Scientist: The target is a DUF2283 domain-containing protein from Methanobacteriaceae. Its site consists mostly of strands and loops, with many acidic side chains among aromatic and aliphatic ones.

The target sequence is: MTITNSIEWEYDINGDSMFINEMEPYEYKESIEITDDIILDLDVNNKVVALEILDVSEVFGIEKKYIEQYLESIEADIITTDKLISIKALFTFSLDDESVPKVLDETTENDMGLLIPKTHLTTPAYAK

Our starting minibinder, 84 residues long, is: NDLEEEVDELLEEVEENYPGHPNEPRFKRLVRQIPKMLKEANEAIEETDDEEVIEELKDKFIEKVKLVIERFEERVEFREKKRQ

Modelled complex:
């Protein structure tokens, strides 16, 4: 069963990082690393409630000054097994009147055997 | 150098007031992120002998570090509110 949550985001140009969090209230438990550049926040039920990306301009190949202005939407799927945690995220930018997709697709070992529900995170259609 | 000392003082203050574990991923990222910024600032400073430009680069760097630390602290507070 996939849990679907609406998210909001904020880009910090000084640190070149993006924080993405669930809009509904949640009780934070802990953060885990997927890669050096990707961090997940978990709630007390191990549900993914936030995502942080570092070195965003390098990850997406988009100049820092344009990231906040041009980002239209974010969709992310978090899928786990007993051995792996995977995130696949689609960031859609509006560049020169075209929608340009940027994909984050990373997998790491589930060393602690976390039972993370299958989660879909999405920006609301009206958030634009 | 003087930027490194100022950065060390800023990081000591953050570490002293940080309520979480030293292995918390965002704190680890802060400790990694700031040395990258310092390296860039030092490279820019080494490319000029103009004392006014050097001071401007130093001031801009310190301002950026303070903003990054402020953002980190806001996220700590955000998460603490979510623990209630």
């Amino acid at each position: 069963m996939t849990i679907t949550n609406s998210i909001e985001w904020e880009y910090d140009i000084n640190g070149d990082s993006m924080f993405i969090n669930e809009m509904e209230p949640y009780e934070y438990k802990e953060s885990i690393e997927i890669t050096d550049d990707i961090i997940l926040d978990l709630d007390v039920n191990n549900k993914v409630v936030a995502l942080e990306i570092l070195d965003v301009s390098e990850v997406f190949g988009i100049e820092k000054k344009y990231i906040e202005q041009y980002l239209e939407s974010i969709e992310a799927d978090i899928i786990t097994t007993d051995k792996l945690i995977s995130i696949k995220a689609l960031f859609t930018f509006s560049l020169d009147d075209e929608s340009v997709p940027k994909v984050l697709d990373e997998t790491t070992e589930n060393d602690m055997g976390l039972l993370i529900p299958k989660t879909h995170l999405t920006t609301p259609a009206y958030a634009k | 150098n003087d930027l490194e000392e100022e950065v060390d003082e800023l990081l000591e203050e953050v570490e002293e007031n940080y309520p979480g574990h030293p292995n918390e991923p965002r704190f680890k990222r802060l400790v990694r992120q700031i040395p990258k910024m310092l390296k860039e600032a030092n490279e820019a400073i080494e490319e000029t002998d103009d004392e006014e430009v050097i001071e401007e680069l130093k001031d801009k760097f310190i301002e950026k570090v303070k903003l990054v630390i402020e953002r980190f602290e806001e996220r700590v507070e955000f998460r603490e509110k979510k623990r209630q």

Colleague: All structures and binding effects here are computed, not measured. The binder faces the site with helices 2 and 3. Each mutant is made from the template, meaning the best binder so far.

Scientist: Binder Arg79, in helix 3, rests against target Tyr28. Tell me what Arg79Lys does to affinity for the target.

Colleague: It leaves predicted affinity about unchanged, so the template stays. Lysine keeps that contact, hydrogen-bonds to target Ser31 and pairs with Asp41, suggesting either positive side chain fits.

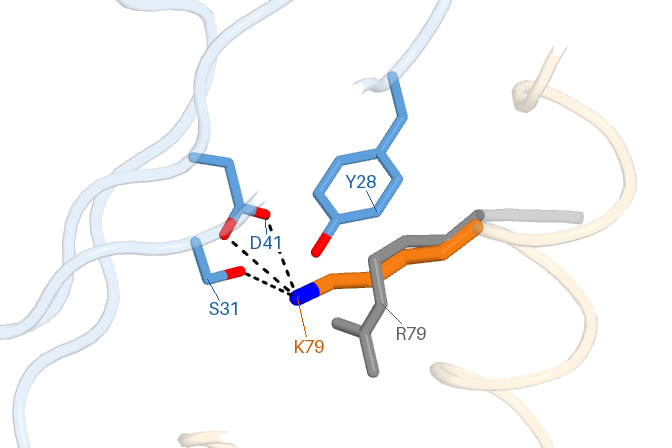
Arg79Lys, with the old side chain gray, the new one orange, and target Tyr28, Ser31 and Asp41 blue. Dashes in these pictures mark polar contacts in a single prediction; the text goes by what most predictions agree on, which may be fewer bonds.

Scientist: Arg71, on the same helix, forms a salt bridge with target Glu10. Is Arg71Lys something I'd regret ordering, binding-wise?

Colleague: No, it improves predicted binding and becomes the template. Lysine keeps the bridge and also touches target Asp12, while binder Arg75 gains bonds to target Ser17 and Glu52. The smaller side chain may give its neighbour room.

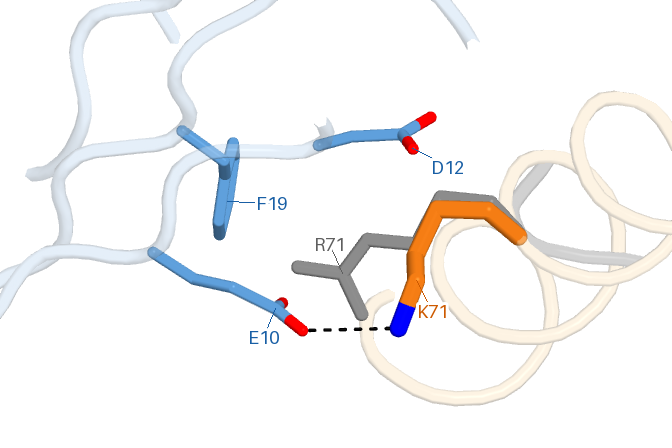
Arg71Lys beside target Glu10, Asp12 and Phe19.

Scientist: Besides those bonds, binder Arg75 lies against target Phe19. Is Arg75Tyr deleterious to binding?

Colleague: Yes, severely so in the prediction, and arginine stays. No reliable pose emerges, so the new contacts are unknown. Losing a positive charge among acidic residues is a plausible cause.

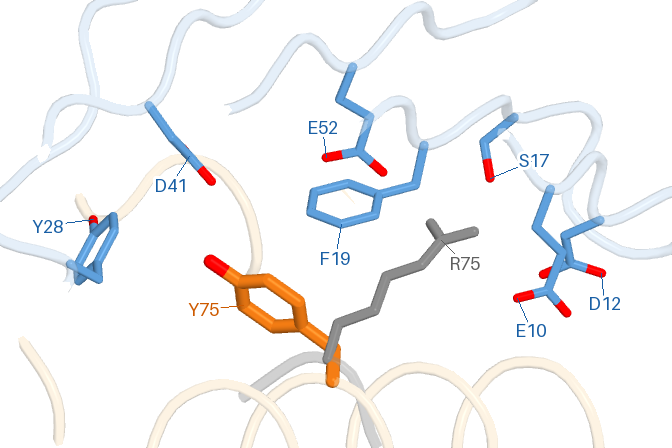
Arg75Tyr with target Ser17, Phe19, Glu52 and their neighbours.

Scientist: In helix 2, Lys28 pairs with target Glu33. What does Lys28Tyr do to affinity?

Colleague: It leaves computed affinity about the same, and the template stands. The tyrosine finds no lasting partner, so that salt bridge seems dispensable.

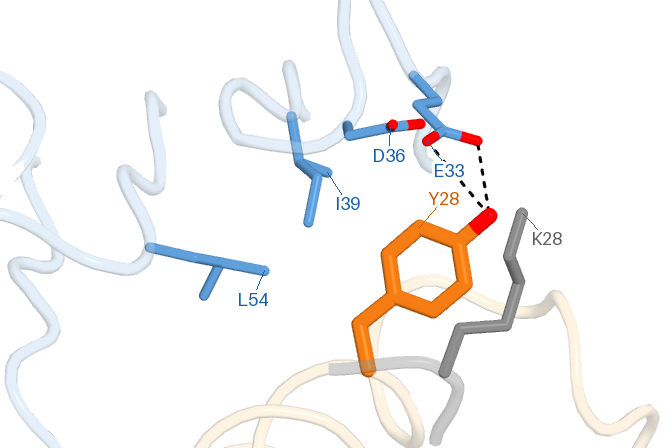
Lys28Tyr near target Glu33, Asp36, Ile39 and Leu54.

Scientist: Binder Gln33, in helix 2, hydrogen-bonds to the backbone of target Gly15. Near the binder's C-terminus, Lys82 and Arg83 bond to the backbone of target Tyr28 and Lys29. Would I regret ordering Gln33Leu/Lys82Thr/Arg83His?

Colleague: Probably; predicted binding gets worse, so it is dropped. Leucine merely touches target Gly15, while threonine and histidine bond to target Tyr26 and Glu27 instead. Binder Arg79 also loses a bridge to target Glu52. The rearranged bonds may hold less well, but no single mutation can be blamed.

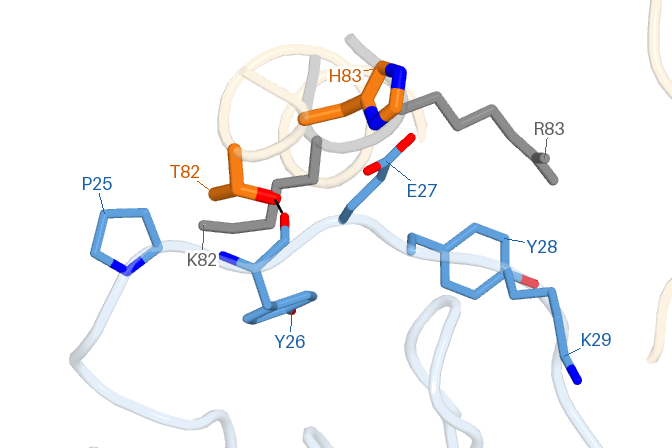
Arg83His and Lys82Thr along target Pro25 to Lys29.

Scientist: Back to binder Arg75, which contacts target Ser17, Phe19 and Glu52. Is Arg75Glu deleterious?

Colleague: Yes, it is predicted to be, and we keep arginine. Glutamate puts a negative charge beside target Glu52, which probably repels it, and binder Arg79 loses its bridge to that residue.

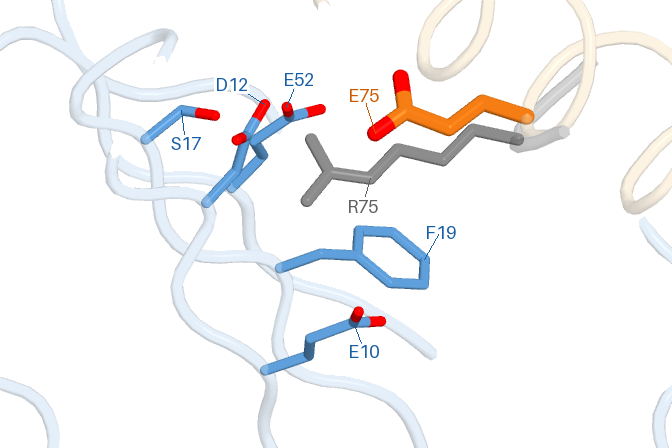
Arg75Glu among target Glu10, Asp12, Ser17, Phe19 and Glu52.

Scientist: In the template, Arg79 touches target Tyr28 and bridges Asp41 and Glu52. Tell me what Arg79Tyr does to affinity.

Colleague: It lowers modelled affinity, so the template holds. Tyrosine still touches target Tyr28 and hydrogen-bonds to Tyr26 and Asp41, but these neutral contacts apparently cannot replace two salt bridges.

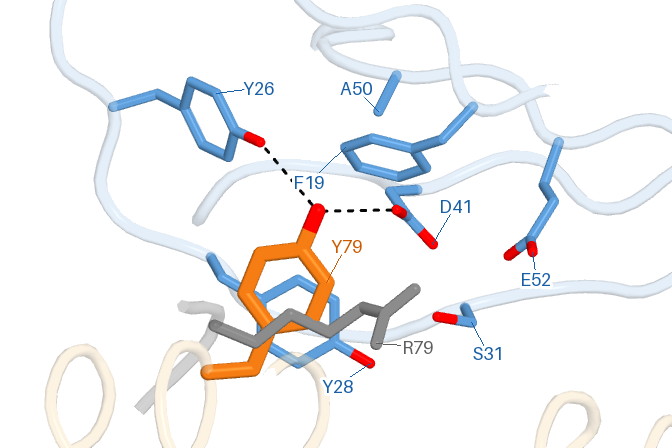
Arg79Tyr with target Tyr26, Tyr28, Asp41 and Glu52.

Scientist: Binder Glu40, in helix 2, pairs with target Lys64, while binder Arg75 and Phe78 both lean on target Phe19. Is Glu40His/Arg75Leu/Phe78Tyr an order I'd regret?

Colleague: Probably; predicted binding gets far worse, and it is discarded. Histidine only grazes target Glu58. Leucine and tyrosine both touch target Phe19, and tyrosine bonds to Tyr26, but the arginine's polar bonds vanish. That loss fits the other position 75 mutants, though it isn't isolated here.

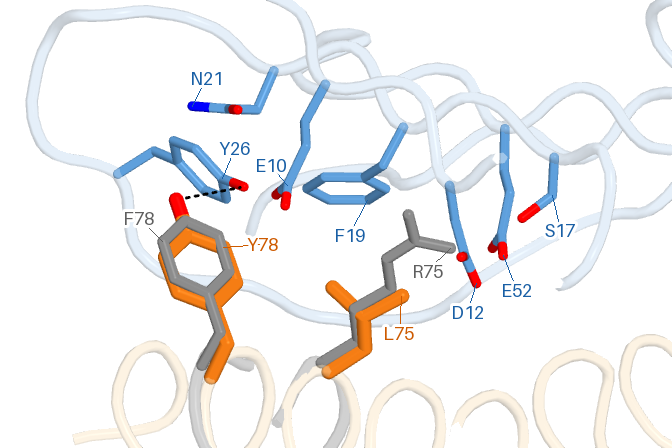
Arg75Leu and Phe78Tyr near target Ser17, Phe19, Tyr26 and Glu52.

Scientist: Lys82, ending helix 3, touches target Tyr26 and bonds backbone to backbone with Tyr28. Is Lys82Arg deleterious?

Colleague: No, it is predicted to be neutral, so lysine stays. Arginine makes the same contacts, presumably because the hydrogen bond uses the main chain and both side chains are long enough to cover the ring.

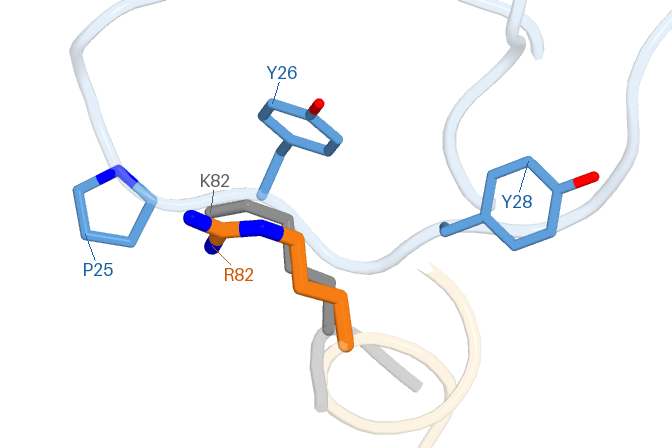
Lys82Arg beside target Pro25, Tyr26 and Tyr28.

Scientist: In helix 2, Arg29 bridges target Glu52 and touches Leu54, while binder Arg32 just brushes target Asp36 and Leu54. Binder Phe78 meets target Phe19. What does Arg29Asn/Arg32Lys/Phe78Trp do to affinity?

Colleague: It raises predicted affinity, and all three mutations enter the template. Asparagine still touches target Leu54 and hydrogen-bonds to the backbone of Gly15 and Asp55. Lysine bridges target Asp55, and tryptophan lies against target Tyr28. The new polar bonds may secure two target loops, though the credit can't be divided.

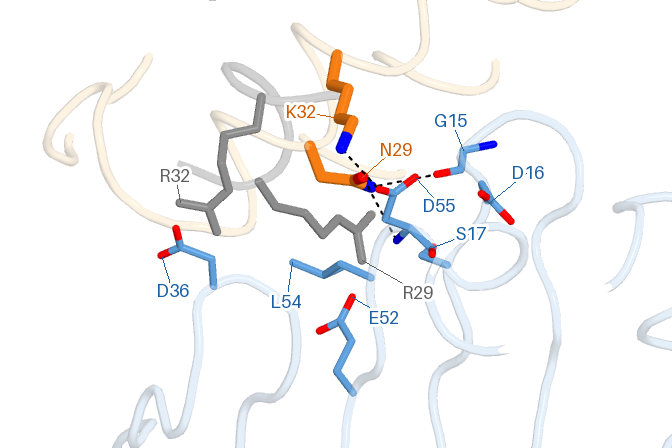
Arg29Asn and Arg32Lys with target Gly15, Glu52, Leu54 and Asp55.

Scientist: In helix 2, Pro25 touches target Glu33, Asp36 and Ile39, and binder Met37 touches target Asn14. Leu67, in helix 3, has no consistent partner. Would I regret ordering Pro25Leu/Met37Leu/Leu67Ser?

Colleague: No, computed binding improves, making this the template. Both new leucines keep the old partners, and serine hydrogen-bonds to target Asn14. Binder His21 and Pro22 gain contacts with target Glu33, although binder Arg75 loses its bridge to target Glu52. Replacing proline may let the start of helix 2 settle closer, but any of the three could matter.

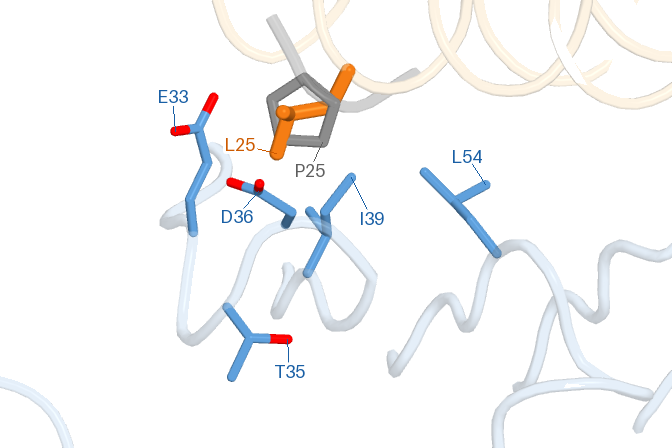
Pro25Leu near target Glu33, Asp36 and Ile39.

Scientist: Binder Arg26, in helix 2, bridges target Glu52, binder Lys64 touches target Asn14, and binder Arg79 bridges target Asp41 and Glu52. Is Arg26Tyr/Lys64Tyr/Arg79Ala deleterious?

Colleague: Yes, strongly so by prediction, and it isn't kept. The binder shifts position. Its Tyr26 hydrogen-bonds to target Glu52, its Tyr64 has no stable contact, and its Ala79 scarcely reaches target Phe19. Removing both arginines from one acidic patch is a likely cause.

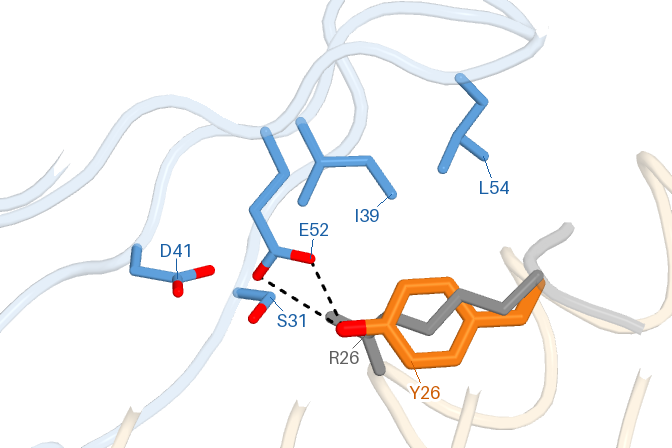
Arg26Tyr with target Ile39, Asp41, Glu52 and Leu54.

Scientist: Binder Gln33 now hydrogen-bonds to target Asp55, and binder Lys71 and Arg75 both bridge target Glu10. Tell me what Gln33Leu/Lys71Leu/Arg75Ile does to affinity.

Colleague: It lowers expected affinity sharply, so the template is unchanged. The mutant can't be placed on the target with confidence. Three hydrophobic replacements probably leave the target's carboxylates without partners.

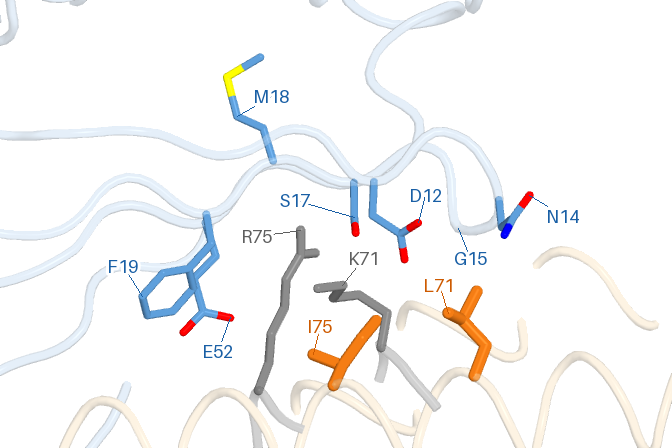
Arg75Ile and Lys71Leu near target Asp12, Ser17, Phe19 and Glu52.

Scientist: Binder Asn29 bonds to the backbone of target Gly15 and Asp55, binder Gln33 also bonds to that aspartate, and binder Lys64 touches target Asn14. Would I regret Asn29Phe/Gln33Glu/Lys64Met?

Colleague: Probably; modelled binding gets worse, and it is set aside. Phenylalanine contacts target Asp37, Ile39 and Leu54 but forfeits the backbone bonds. Glutamate sits near target Asp16 and Asp55, while methionine keeps the old contact. Lost hydrogen bonds and charge repulsion could both contribute.

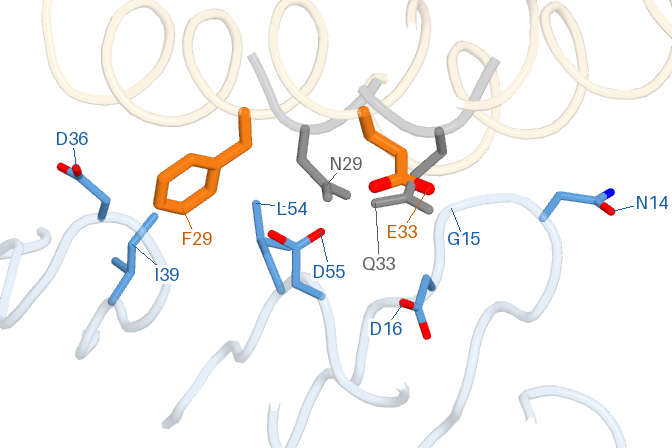
Asn29Phe and Gln33Glu beside target Gly15, Asp16, Leu54 and Asp55.

Scientist: Val76, in helix 3, makes no persistent contact with the target. Is Val76Ala deleterious?

Colleague: No; it is predicted to be advantageous and joins the template. Alanine doesn't engage the target either. Binder Leu25 gains target Leu54, while a few contacts go, including binder Ser67's bond to target Asn14. The contacts don't explain the gain.

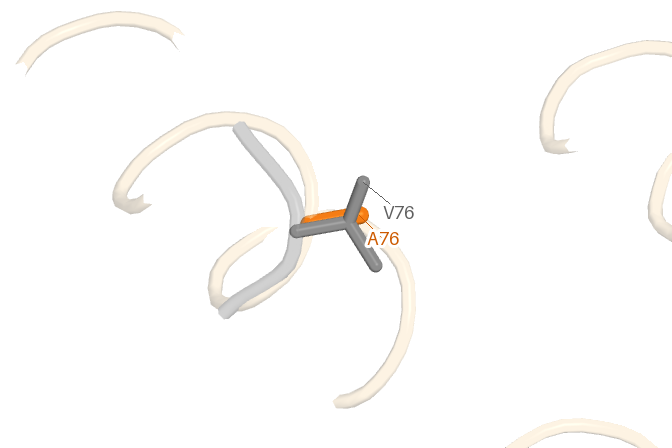
Val76Ala, with no target residue close enough to draw.

Scientist: Binder Lys32 lies against target Asp55 and forms a salt bridge with it. What does Lys32Met do to affinity?

Colleague: It lowers predicted affinity greatly, so lysine stays. Methionine finds no regular partner, the binder moves, and its Leu25 loses target Asp36 and Ile39. Since methionine is similar in size but neutral, the charge probably anchors helix 2.

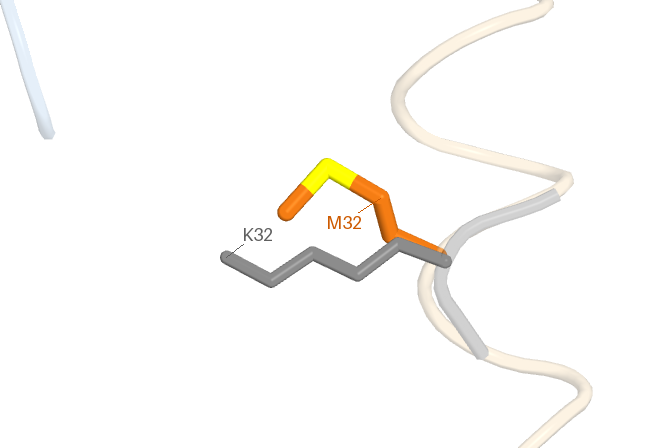
Lys32Met, with the old binder laid onto the new pose and no target residue near enough to draw.

Scientist: Binder Asn29 holds the backbone of target Gly15 and Asp55. Binder Trp78 now touches target Phe19, Asn21 and Tyr26, and binder Lys82 bonds to target Tyr28. Would I regret ordering Asn29Leu/Trp78Tyr/Lys82Tyr?

Colleague: Probably; computed binding gets much worse, and the template stands. Leucine touches target Ser17 and Leu54 without hydrogen bonds. Binder Tyr78 bonds to the backbone of target Tyr26, and binder Tyr82 touches target Glu27 and Tyr28. Backbone bonds from binder positions 29, 82 and 83 all disappear, which may explain the drop.

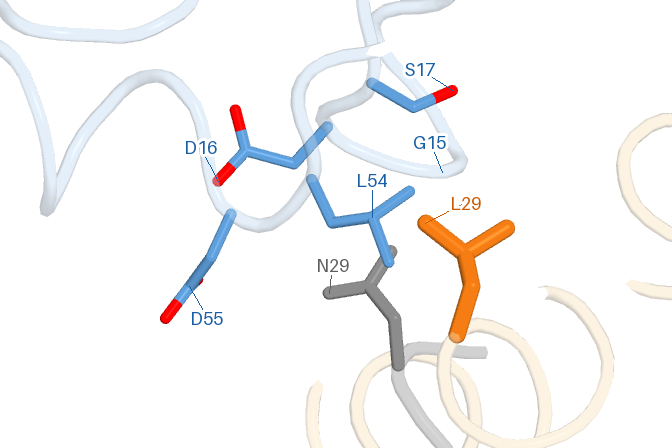
Asn29Leu near target Gly15, Ser17, Leu54 and Asp55.

Scientist: Binder Arg79 still touches target Tyr28 and bridges Asp41 and Glu52. Is Arg79Phe deleterious?

Colleague: Yes, highly deleterious in the prediction, so arginine remains. Phenylalanine keeps the ring contact but neither bridge. With lysine tolerated earlier and tyrosine not, positive charge seems to be what counts.

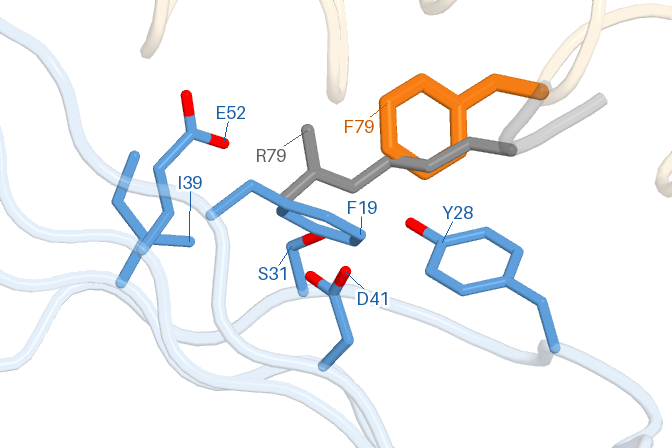
Arg79Phe among target Phe19, Tyr28, Asp41 and Glu52.

Scientist: Which design comes out best overall?

Colleague: The one carrying Pro25Leu/Arg29Asn/Arg32Lys/Met37Leu/Leu67Ser/Arg71Lys/Val76Ala/Phe78Trp. It is predicted to bind far better than the starting design, with a confidently modelled interface.

Its sequence is: NDLEEEVDELLEEVEENYPGHPNELRFKNLVKQIPKLLKEANEAIEETDDEEVIEELKDKFIEKVKSVIEKFEERAEWREKKRQ

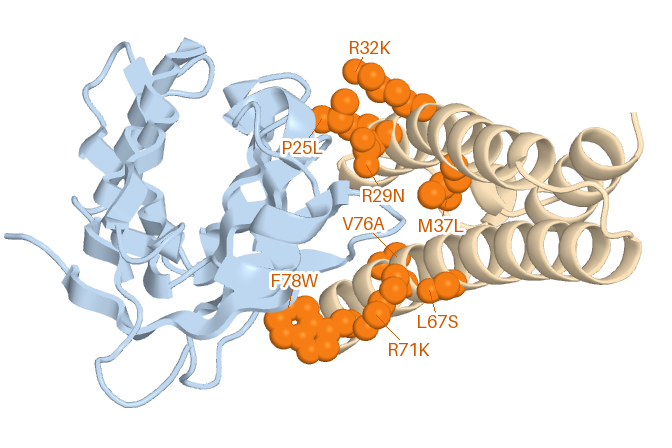
The final complex, with the target pale blue, the binder pale orange and side chains that differ from the start as orange spheres.

Scientist: So what does this target want from a binder?

Colleague: The predictions favor positive side chains facing its acidic residues. Single mutations make the clearest case for binder Lys32 at target Asp55, binder Arg75 near target Glu10, and binder Arg79 at target Asp41 and Glu52. Lysine is preferred to arginine at binder position 71, and alanine to valine at 76, while the charge at 28 seems optional.

Combined mutants suggest, less firmly, keeping binder Arg26, the hydrogen-bonding amides of Asn29 and Gln33, the packing of Leu25 and Trp78, and the backbone bonds made by Lys82 and Arg83. The predictions disfavor acidic side chains beside the target's carboxylates, and hydrophobic or aromatic replacements for the binder's central charged and hydrogen-bonding residues.